# Minibinder mutations against a sigma-70 family sigma factor

The binder covered a mostly helical surface of the target, where aromatic and aliphatic side chains lay beside polar and acidic ones. The target was a sigma-70 family RNA polymerase sigma factor from the Terrabacteria group, or possibly one domain of it. All structures and outcomes here were computed, and none was measured.

Target: MGVRLPAFQTLVDAHWRDVARLAHALAGPVDGDDVAQQAWTQALAAYPSLRSSTNLRGWLLTITHRCAMDVHRGRARRAVPHDDPAALTSGPAAPAADATLPDGPLWSSVAALPPRQREAVVLKYVADLDHPTIAAALGTSPAMSRRLVSDALATLRKDLP

Starting binder: MEKEFEKLFKEVEKAFKKIKPKDKEAYYKVFREFMRKLSEISGGDLKIMLKQFLKYRKLYKKYLR

Here is the predicted structure of the unmutated complex.
Amino acid sequence: MGVRLPAFQTLVDAHWRDVARLAHALAGPVDGDDVAQQAWTQALAAYPSLRSSTNLRGWLLTITHRCAMDVHRGRARRAVPHDDPAALTSGPAAPAADATLPDGPLWSSVAALPPRQREAVVLKYVADLDHPTIAAALGTSPAMSRRLVSDALATLRKDLP
Amino acid sequence: MEKEFEKLFKEVEKAFKKIKPKDKEAYYKVFREFMRKLSEISGGDLKIMLKQFLKYRKLYKKYLR
Repeated sequence: MGVRLPAFQTLVDAHWRDVARLAHALAGPVDGDDVAQQAWTQALAAYPSLRSSTNLRGWLLTITHRCAMDVHRGRARRAVPHDDPAALTSGPAAPAADATLPDGPLWSSVAALPPRQREAVVLKYVADLDHPTIAAALGTSPAMSRRLVSDALATLRKDLP
Repeated sequence: MEKEFEKLFKEVEKAFKKIKPKDKEAYYKVFREFMRKLSEISGGDLKIMLKQFLKYRKLYKKYLR
């Protein structure tokens, strides 16, 4: 008939740390708690309609990323200007200097990356997502996702002591 | 059922107030327990859980904005 989903509390129990960690990595300590709770709100609303249980973690963390971007951009999650590519590269670059990451000089350098590179590397290494999932979250291709991560790592290597 | 949710909201607010600044692990544990009790009171009904979670966020936005 349909796909049986586990009880929603099973999802919370399994992934509450991952959702919180990603929310804080993307939105900082001031906004991270609100982003995490928004992600759980949207997950609650969407869960009854979900048609597959094969990657619930990826699904949750994709929602979390979307919520973090909504906090930074307000309406921008829906308004990708497709007739002005320069607007995408110059979009609301989060001035992530105030986004306090939990650890060390590496995460300070991550906060300073160009927005798409920062998102890609956080999704890859904080959320542990594969490139196809990252690409879907960013509205791009797996090849571009790999390039964004590669470019981010190259920049981070230059900034590390 | 409504009175049970109100009691839960007050218990959760009290628990959040006890959390030391920067103790994010304690924050996440309180949140996990909040969701668990929300599920228990609602009998796992996702629409009820969503409604009450939104109500809590609206009432206590200073802790959850």

The 65-residue binder met the target through its second and third helices. Each trial mutated the best design so far, called the reference.

## Trial 1: Arg32→Trp

Arg32, in binder helix 2, formed a salt bridge with target Asp13 and lay against Trp16. With Arg32→Trp, the binder was predicted to rank below the reference. No reliable pose emerged. A rigid, neutral indole probably could not replace a flexible cation beside the aspartate.

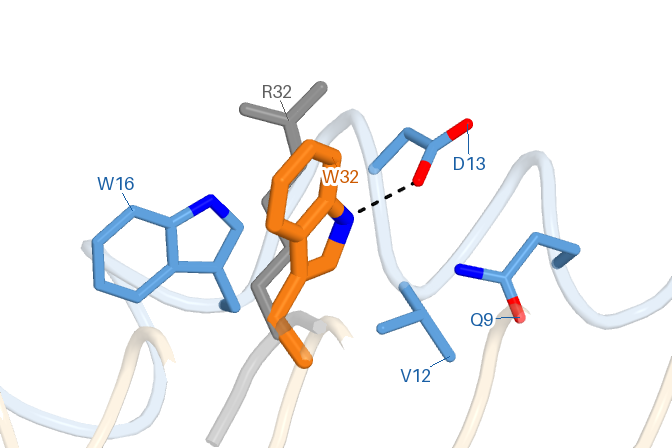
Arg32→Trp near target Asp13 and Trp16, with the old side chain gray, the new one orange and target residues blue. Throughout, dashed lines are the polar contacts of just the one model drawn; some don't hold up in repeat predictions, and the text doesn't count them.

## Trial 2: Arg36→Leu + Met49→Tyr

Arg36 in helix 2 touched target Gln9, with a backbone hydrogen bond between them, and Met49 in helix 3 touched target Leu44. Against the reference, the pair was predicted to bind far more weakly. The complex could not be modelled with confidence. Lost polarity or added bulk could have been responsible.

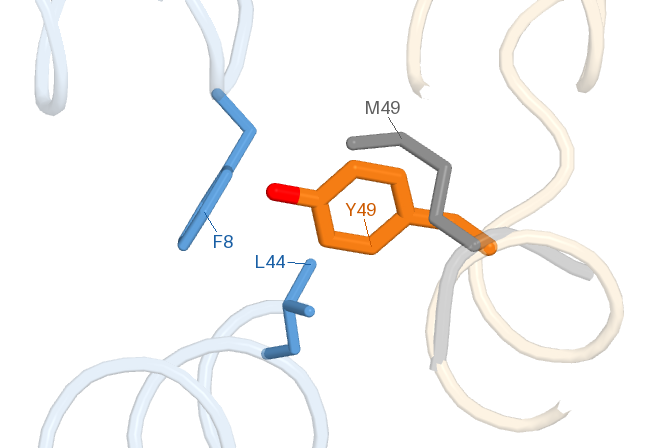
Met49→Tyr near target Phe8 and Leu44, overlaid on the earlier pose.

## Trial 3: Leu50→Ile

Leu50 in helix 3 rested on target Thr41, Leu44 and Ala45. Predicted binding strength for Leu50→Ile was far lower than for the reference, and the pose was uncertain. Isoleucine is equally hydrophobic but branches closer to the backbone, which suggested that this patch was sensitive to shape.

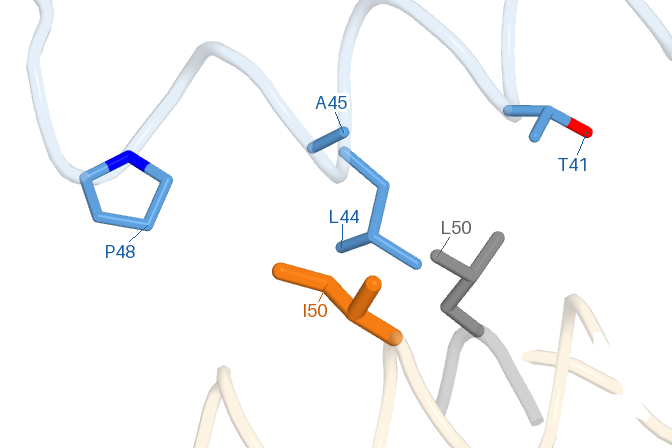
Leu50→Ile beside target Thr41, Leu44 and Ala45.

## Trial 4: Tyr28→Glu

Tyr28 in helix 2 lay across target Trp16, Ala20 and His24, hydrogen-bonding to the histidine. Tyr28→Glu was a large predicted loss for binding and gave no dependable pose. Glutamate likely gave up the ring's packing while bringing negative charge near target Asp33.

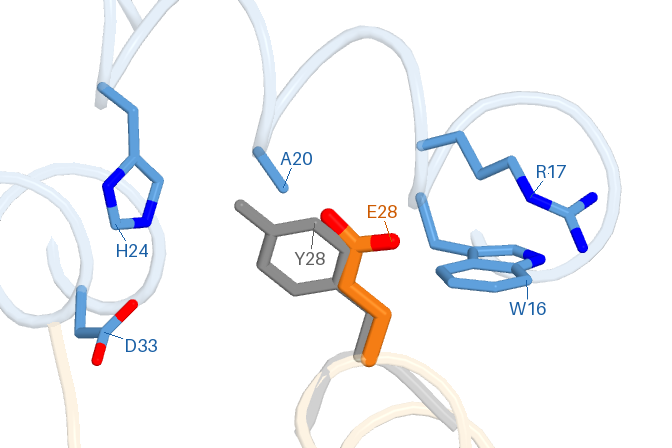
Tyr28→Glu among target Trp16, Ala20, His24 and Asp33, overlaid on the earlier pose.

## Trial 5: Glu25→Phe + Met35→His

In helix 2, Glu25 paired with target Arg17, and Met35 nestled against target Phe8 and Val12. Together, the mutations tended to worsen modelled binding greatly, leaving the placement unresolved. Removing the salt bridge or putting a polar ring on a hydrophobic patch may each have contributed.

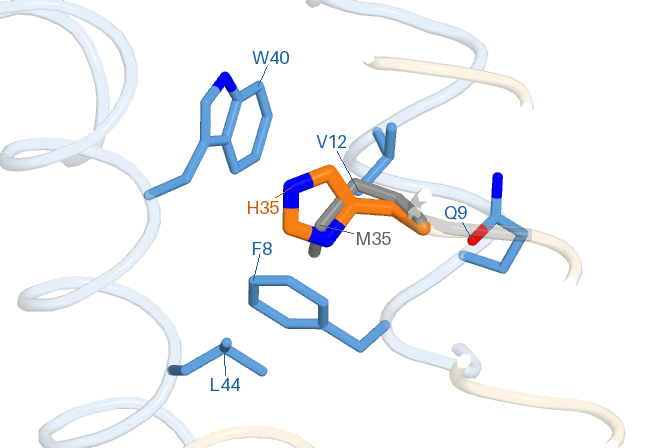
Met35→His near target Phe8 and Val12, overlaid on the earlier pose.

## Trial 6: Phe53→Val

Phe53 in helix 3 spanned target Gln37, Trp40, Thr41 and Leu44. When Phe53→Val was introduced, the predicted verdict was a large improvement, and this variant became the reference.

Valine touched only target Thr41 and Leu44, while binder Tyr60 gained contact with target Gln37. The binder's Glu25 and Arg32 lost their salt bridges, and its Arg36 stopped packing against target Gln9. The smaller side chain may have let the helices settle differently, although the contacts alone did not explain so large a gain.

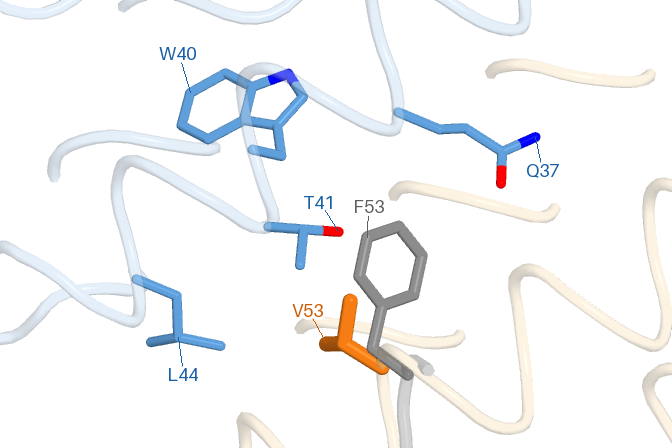
Phe53→Val facing target Gln37, Trp40, Thr41 and Leu44.

## Trial 7: Arg32→Gln + Met35→Leu

In the new reference, Arg32 leaned on target Trp16, and Met35 on target Phe8 and Val12. With both mutations, the binder was expected to rank far below the reference. No trustworthy pose was found. Both replacements were shorter and might have fallen short of their partners, but this trial could not separate them.

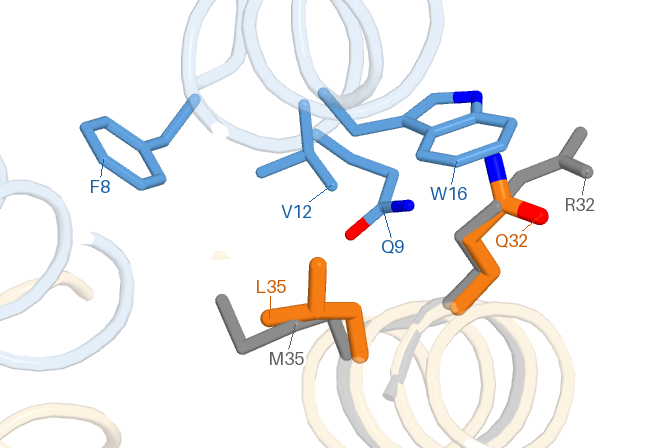
Arg32→Gln + Met35→Leu near target Phe8, Val12 and Trp16, overlaid on the earlier pose.

## Trial 8: Lys61→Ala

Lys61 in helix 3 formed a salt bridge with target Asp34. Compared with the reference, Lys61→Ala was computed to bind far more weakly, with no well-defined pose. Alanine could neither reach the aspartate nor offset its charge, so positive charge probably mattered near this acidic stretch.

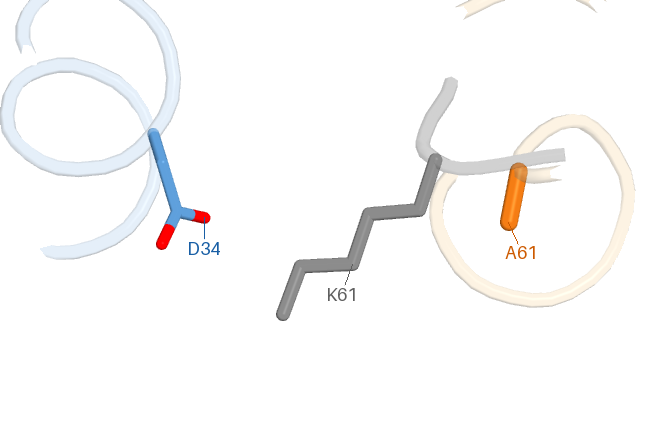
Lys61→Ala near target Asp34, overlaid on the earlier pose.

## Trial 9: Arg32→Gln

Arg32, lying against target Trp16, was now mutated alone. Modelled binding strength for Arg32→Gln was far lower than for the reference, and the pose was again unreliable. This mutation could thus account for trial 7, leaving the effect of Met35→Leu unknown. The losses with both glutamine and tryptophan suggested that a long cation suited the spot beside the target's indole and Asp13.

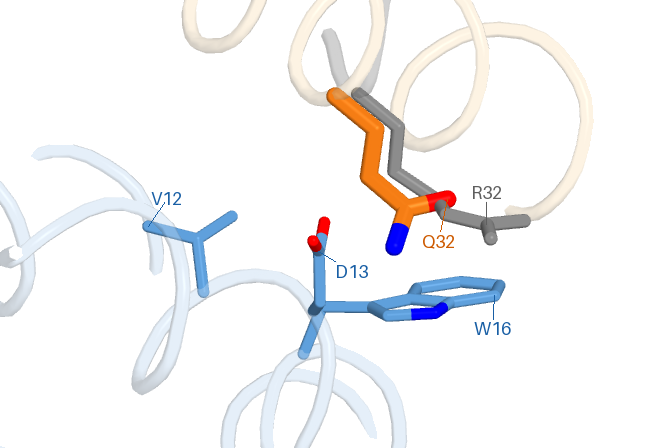
Arg32→Gln beside target Val12, Asp13 and Trp16.

## Trial 10: Leu46→Pro + Tyr56→Phe

In helix 3, Leu46 touched target Tyr47 and Pro48, while Tyr56 only grazed target Gln37. The pair was a predicted gain for binding and was carried forward with Val53.

Pro46 kept contact with target Pro48, and Phe56 remained marginal. Binder Leu50 gained target Thr41 as Val53 lost it, and binder Met35 left target Phe8. Proline may have steadied the start of the helix, but the contacts offered no clear explanation, and neither mutation was tested alone.

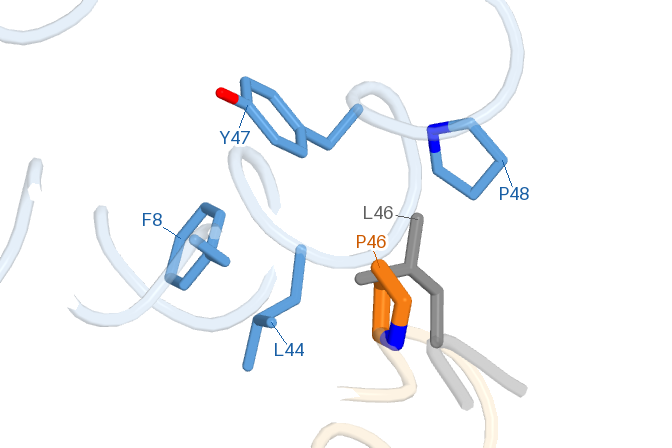
Leu46→Pro near target Tyr47 and Pro48.

## Trial 11: Tyr60→Lys

Tyr60 in helix 3 hydrogen-bonded to target Asp33 and packed against Asp33 and Gln37. Tyr60→Lys tended to worsen predicted binding.

Lysine still touched target Asp33 but made no hydrogen bond or salt bridge, and binder Arg65 lost its pairing with target Asp31. New contacts from binder Phe31, Met35 and Phe56 did not compensate. A ring carrying a hydroxyl apparently served better here than a flexible charge.

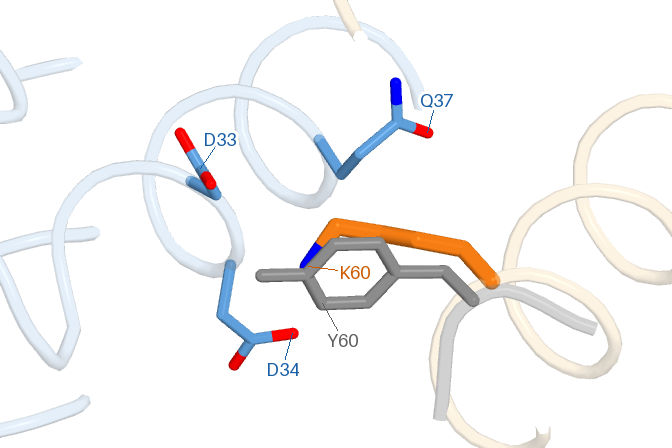
Tyr60→Lys beside target Asp33, Asp34 and Gln37.

## Trial 12: Phe31→Gly

Phe31 in helix 2 packed against target Trp40. With Phe31→Gly introduced, the computed verdict was severe impairment.

Glycine scarcely brushed target Trp16. Binder Tyr28 gained a backbone hydrogen bond with that residue, but the binder's Leu50 lost target Thr41 and its Arg65 lost target Asp31. Removing the ring likely left a cavity, and glycine may also have loosened the helix.

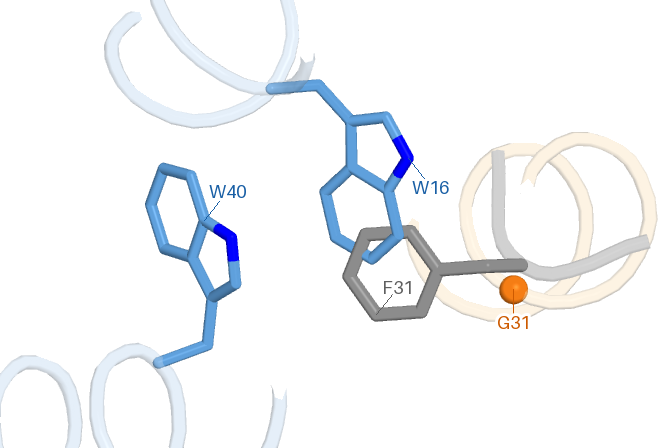
Phe31→Gly near target Trp16 and Trp40.

## Trial 13: Arg57→Tyr

Arg57 in helix 3 formed a salt bridge with target Asp34, lay along Gln37 and Gln38, and hydrogen-bonded to Gln38. With Arg57→Tyr, the binder was predicted to rank far below the reference. No convincing pose resulted. Tyrosine presumably could not reproduce arginine's combination of charge, reach and hydrogen bonding.

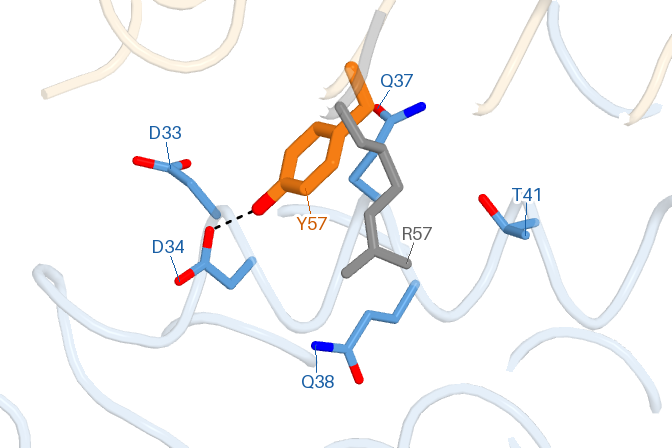
Arg57→Tyr near target Asp34, Gln37 and Gln38.

## Trial 14: Met49→Tyr + Leu50→Tyr

Met49 touched target Leu44, and Leu50 covered target Thr41, Leu44 and Ala45. Against the reference, the pair was expected to bind far more weakly.

Tyr49 still reached target Leu44, but Tyr50 kept only Thr41. Binder Arg32 regained its salt bridge, while binder Lys24, Ser39 and Val53 lost packing contacts. The rings probably crowded the patch, consistent with the shape sensitivity in trial 3, though neither could be blamed individually.

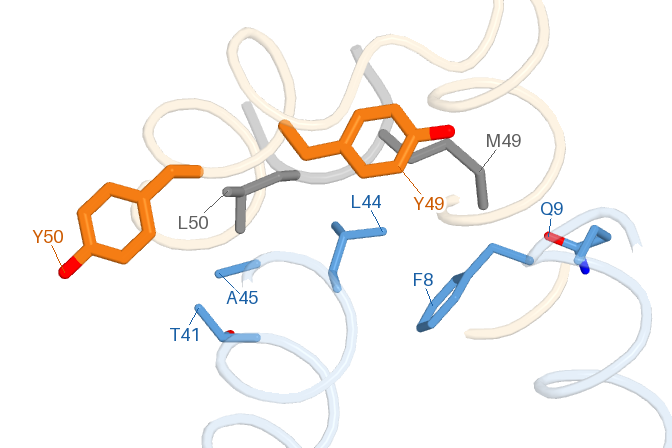
Met49→Tyr + Leu50→Tyr against target Thr41, Leu44 and Ala45.

## Trial 15: Lys24→Gln + Tyr27→Leu

In helix 2, Lys24 touched target His24 and formed a salt bridge with Asp33. Tyr27 also touched target Asp33 and hydrogen-bonded to Gln37. Predicted binding strength for the double mutant was lower than for the reference.

Binder Gln24 hydrogen-bonded to target His24 but left Asp33, and Leu27 kept its packing without a hydrogen bond. Binder Tyr60 also lost its hydrogen bond to target Asp33. Thinning this polar network was the likely cost.

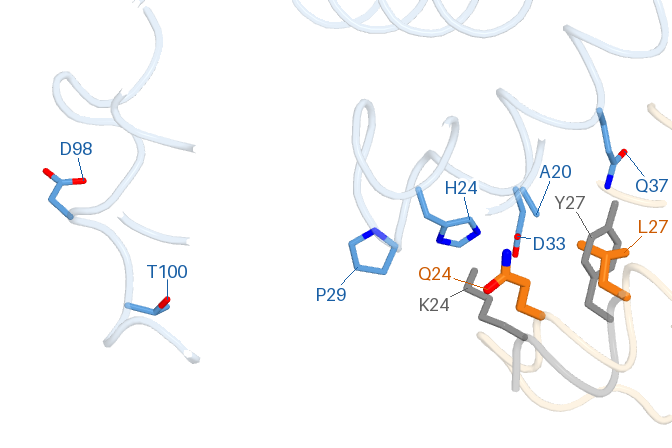
Lys24→Gln + Tyr27→Leu near target His24, Asp33 and Gln37.

## Trial 16: Pro46→Tyr + Val53→Phe

Pro46 touched target Pro48, and Val53 touched target Leu44. The pair was about binding-neutral in the prediction, so the reference stayed.

Tyr46 spread over target Phe8, Leu44, Tyr47 and Pro48, and Phe53 recovered its original contacts, while binder Leu50 lost target Leu44. Tyr46 may have offset a cost from Phe53, or phenylalanine may have fitted better in this background. The broader contact brought no predicted advantage.

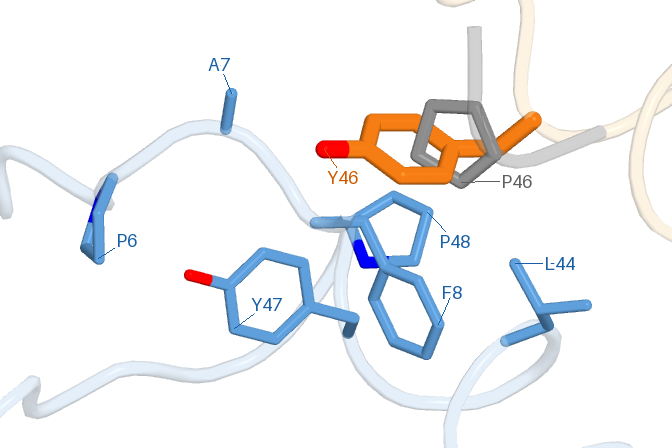
Pro46→Tyr near target Phe8, Leu44, Tyr47 and Pro48.

## What the target wanted from a binder

The best design came from trial 10 and carried Leu46→Pro + Tyr56→Phe on top of Phe53→Val. It had a confidently modelled interface and was predicted to bind far better than the starting binder.

Final binder: MEKEFEKLFKEVEKAFKKIKPKDKEAYYKVFREFMRKLSEISGGDPKIMLKQVLKFRKLYKKYLR

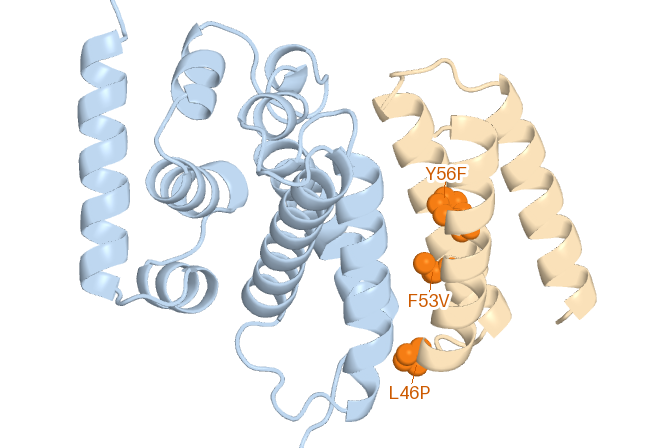
The final complex, with the target pale blue, the binder pale orange and side chains differing from the start as orange spheres.

On binder helix 2, the predictions favored aromatic Tyr28 against target Trp16 and Ala20, Phe31 against target Trp40, and a long cation, Arg32, beside target Trp16. On helix 3, they favored Leu50 over target Thr41, Leu44 and Ala45, with compact Val53 alongside, although Phe53 was tolerated together with Tyr46. Pro46 and Phe56 were supported only as a pair.

Around target Asp33, Asp34, Gln37 and Gln38, the predictions favored positive charge at binder positions 57 and 61, and tyrosine at 60. The Lys61 salt bridge was, however, absent from the final model. Binder Lys24 and Tyr27 were jointly preferred here too.

The predictions disfavored removing these rings or charges, placing an acid at binder position 28, and putting isoleucine at 50 or tyrosines at both 49 and 50. Well-matched shape and charge appeared to matter more than added contact.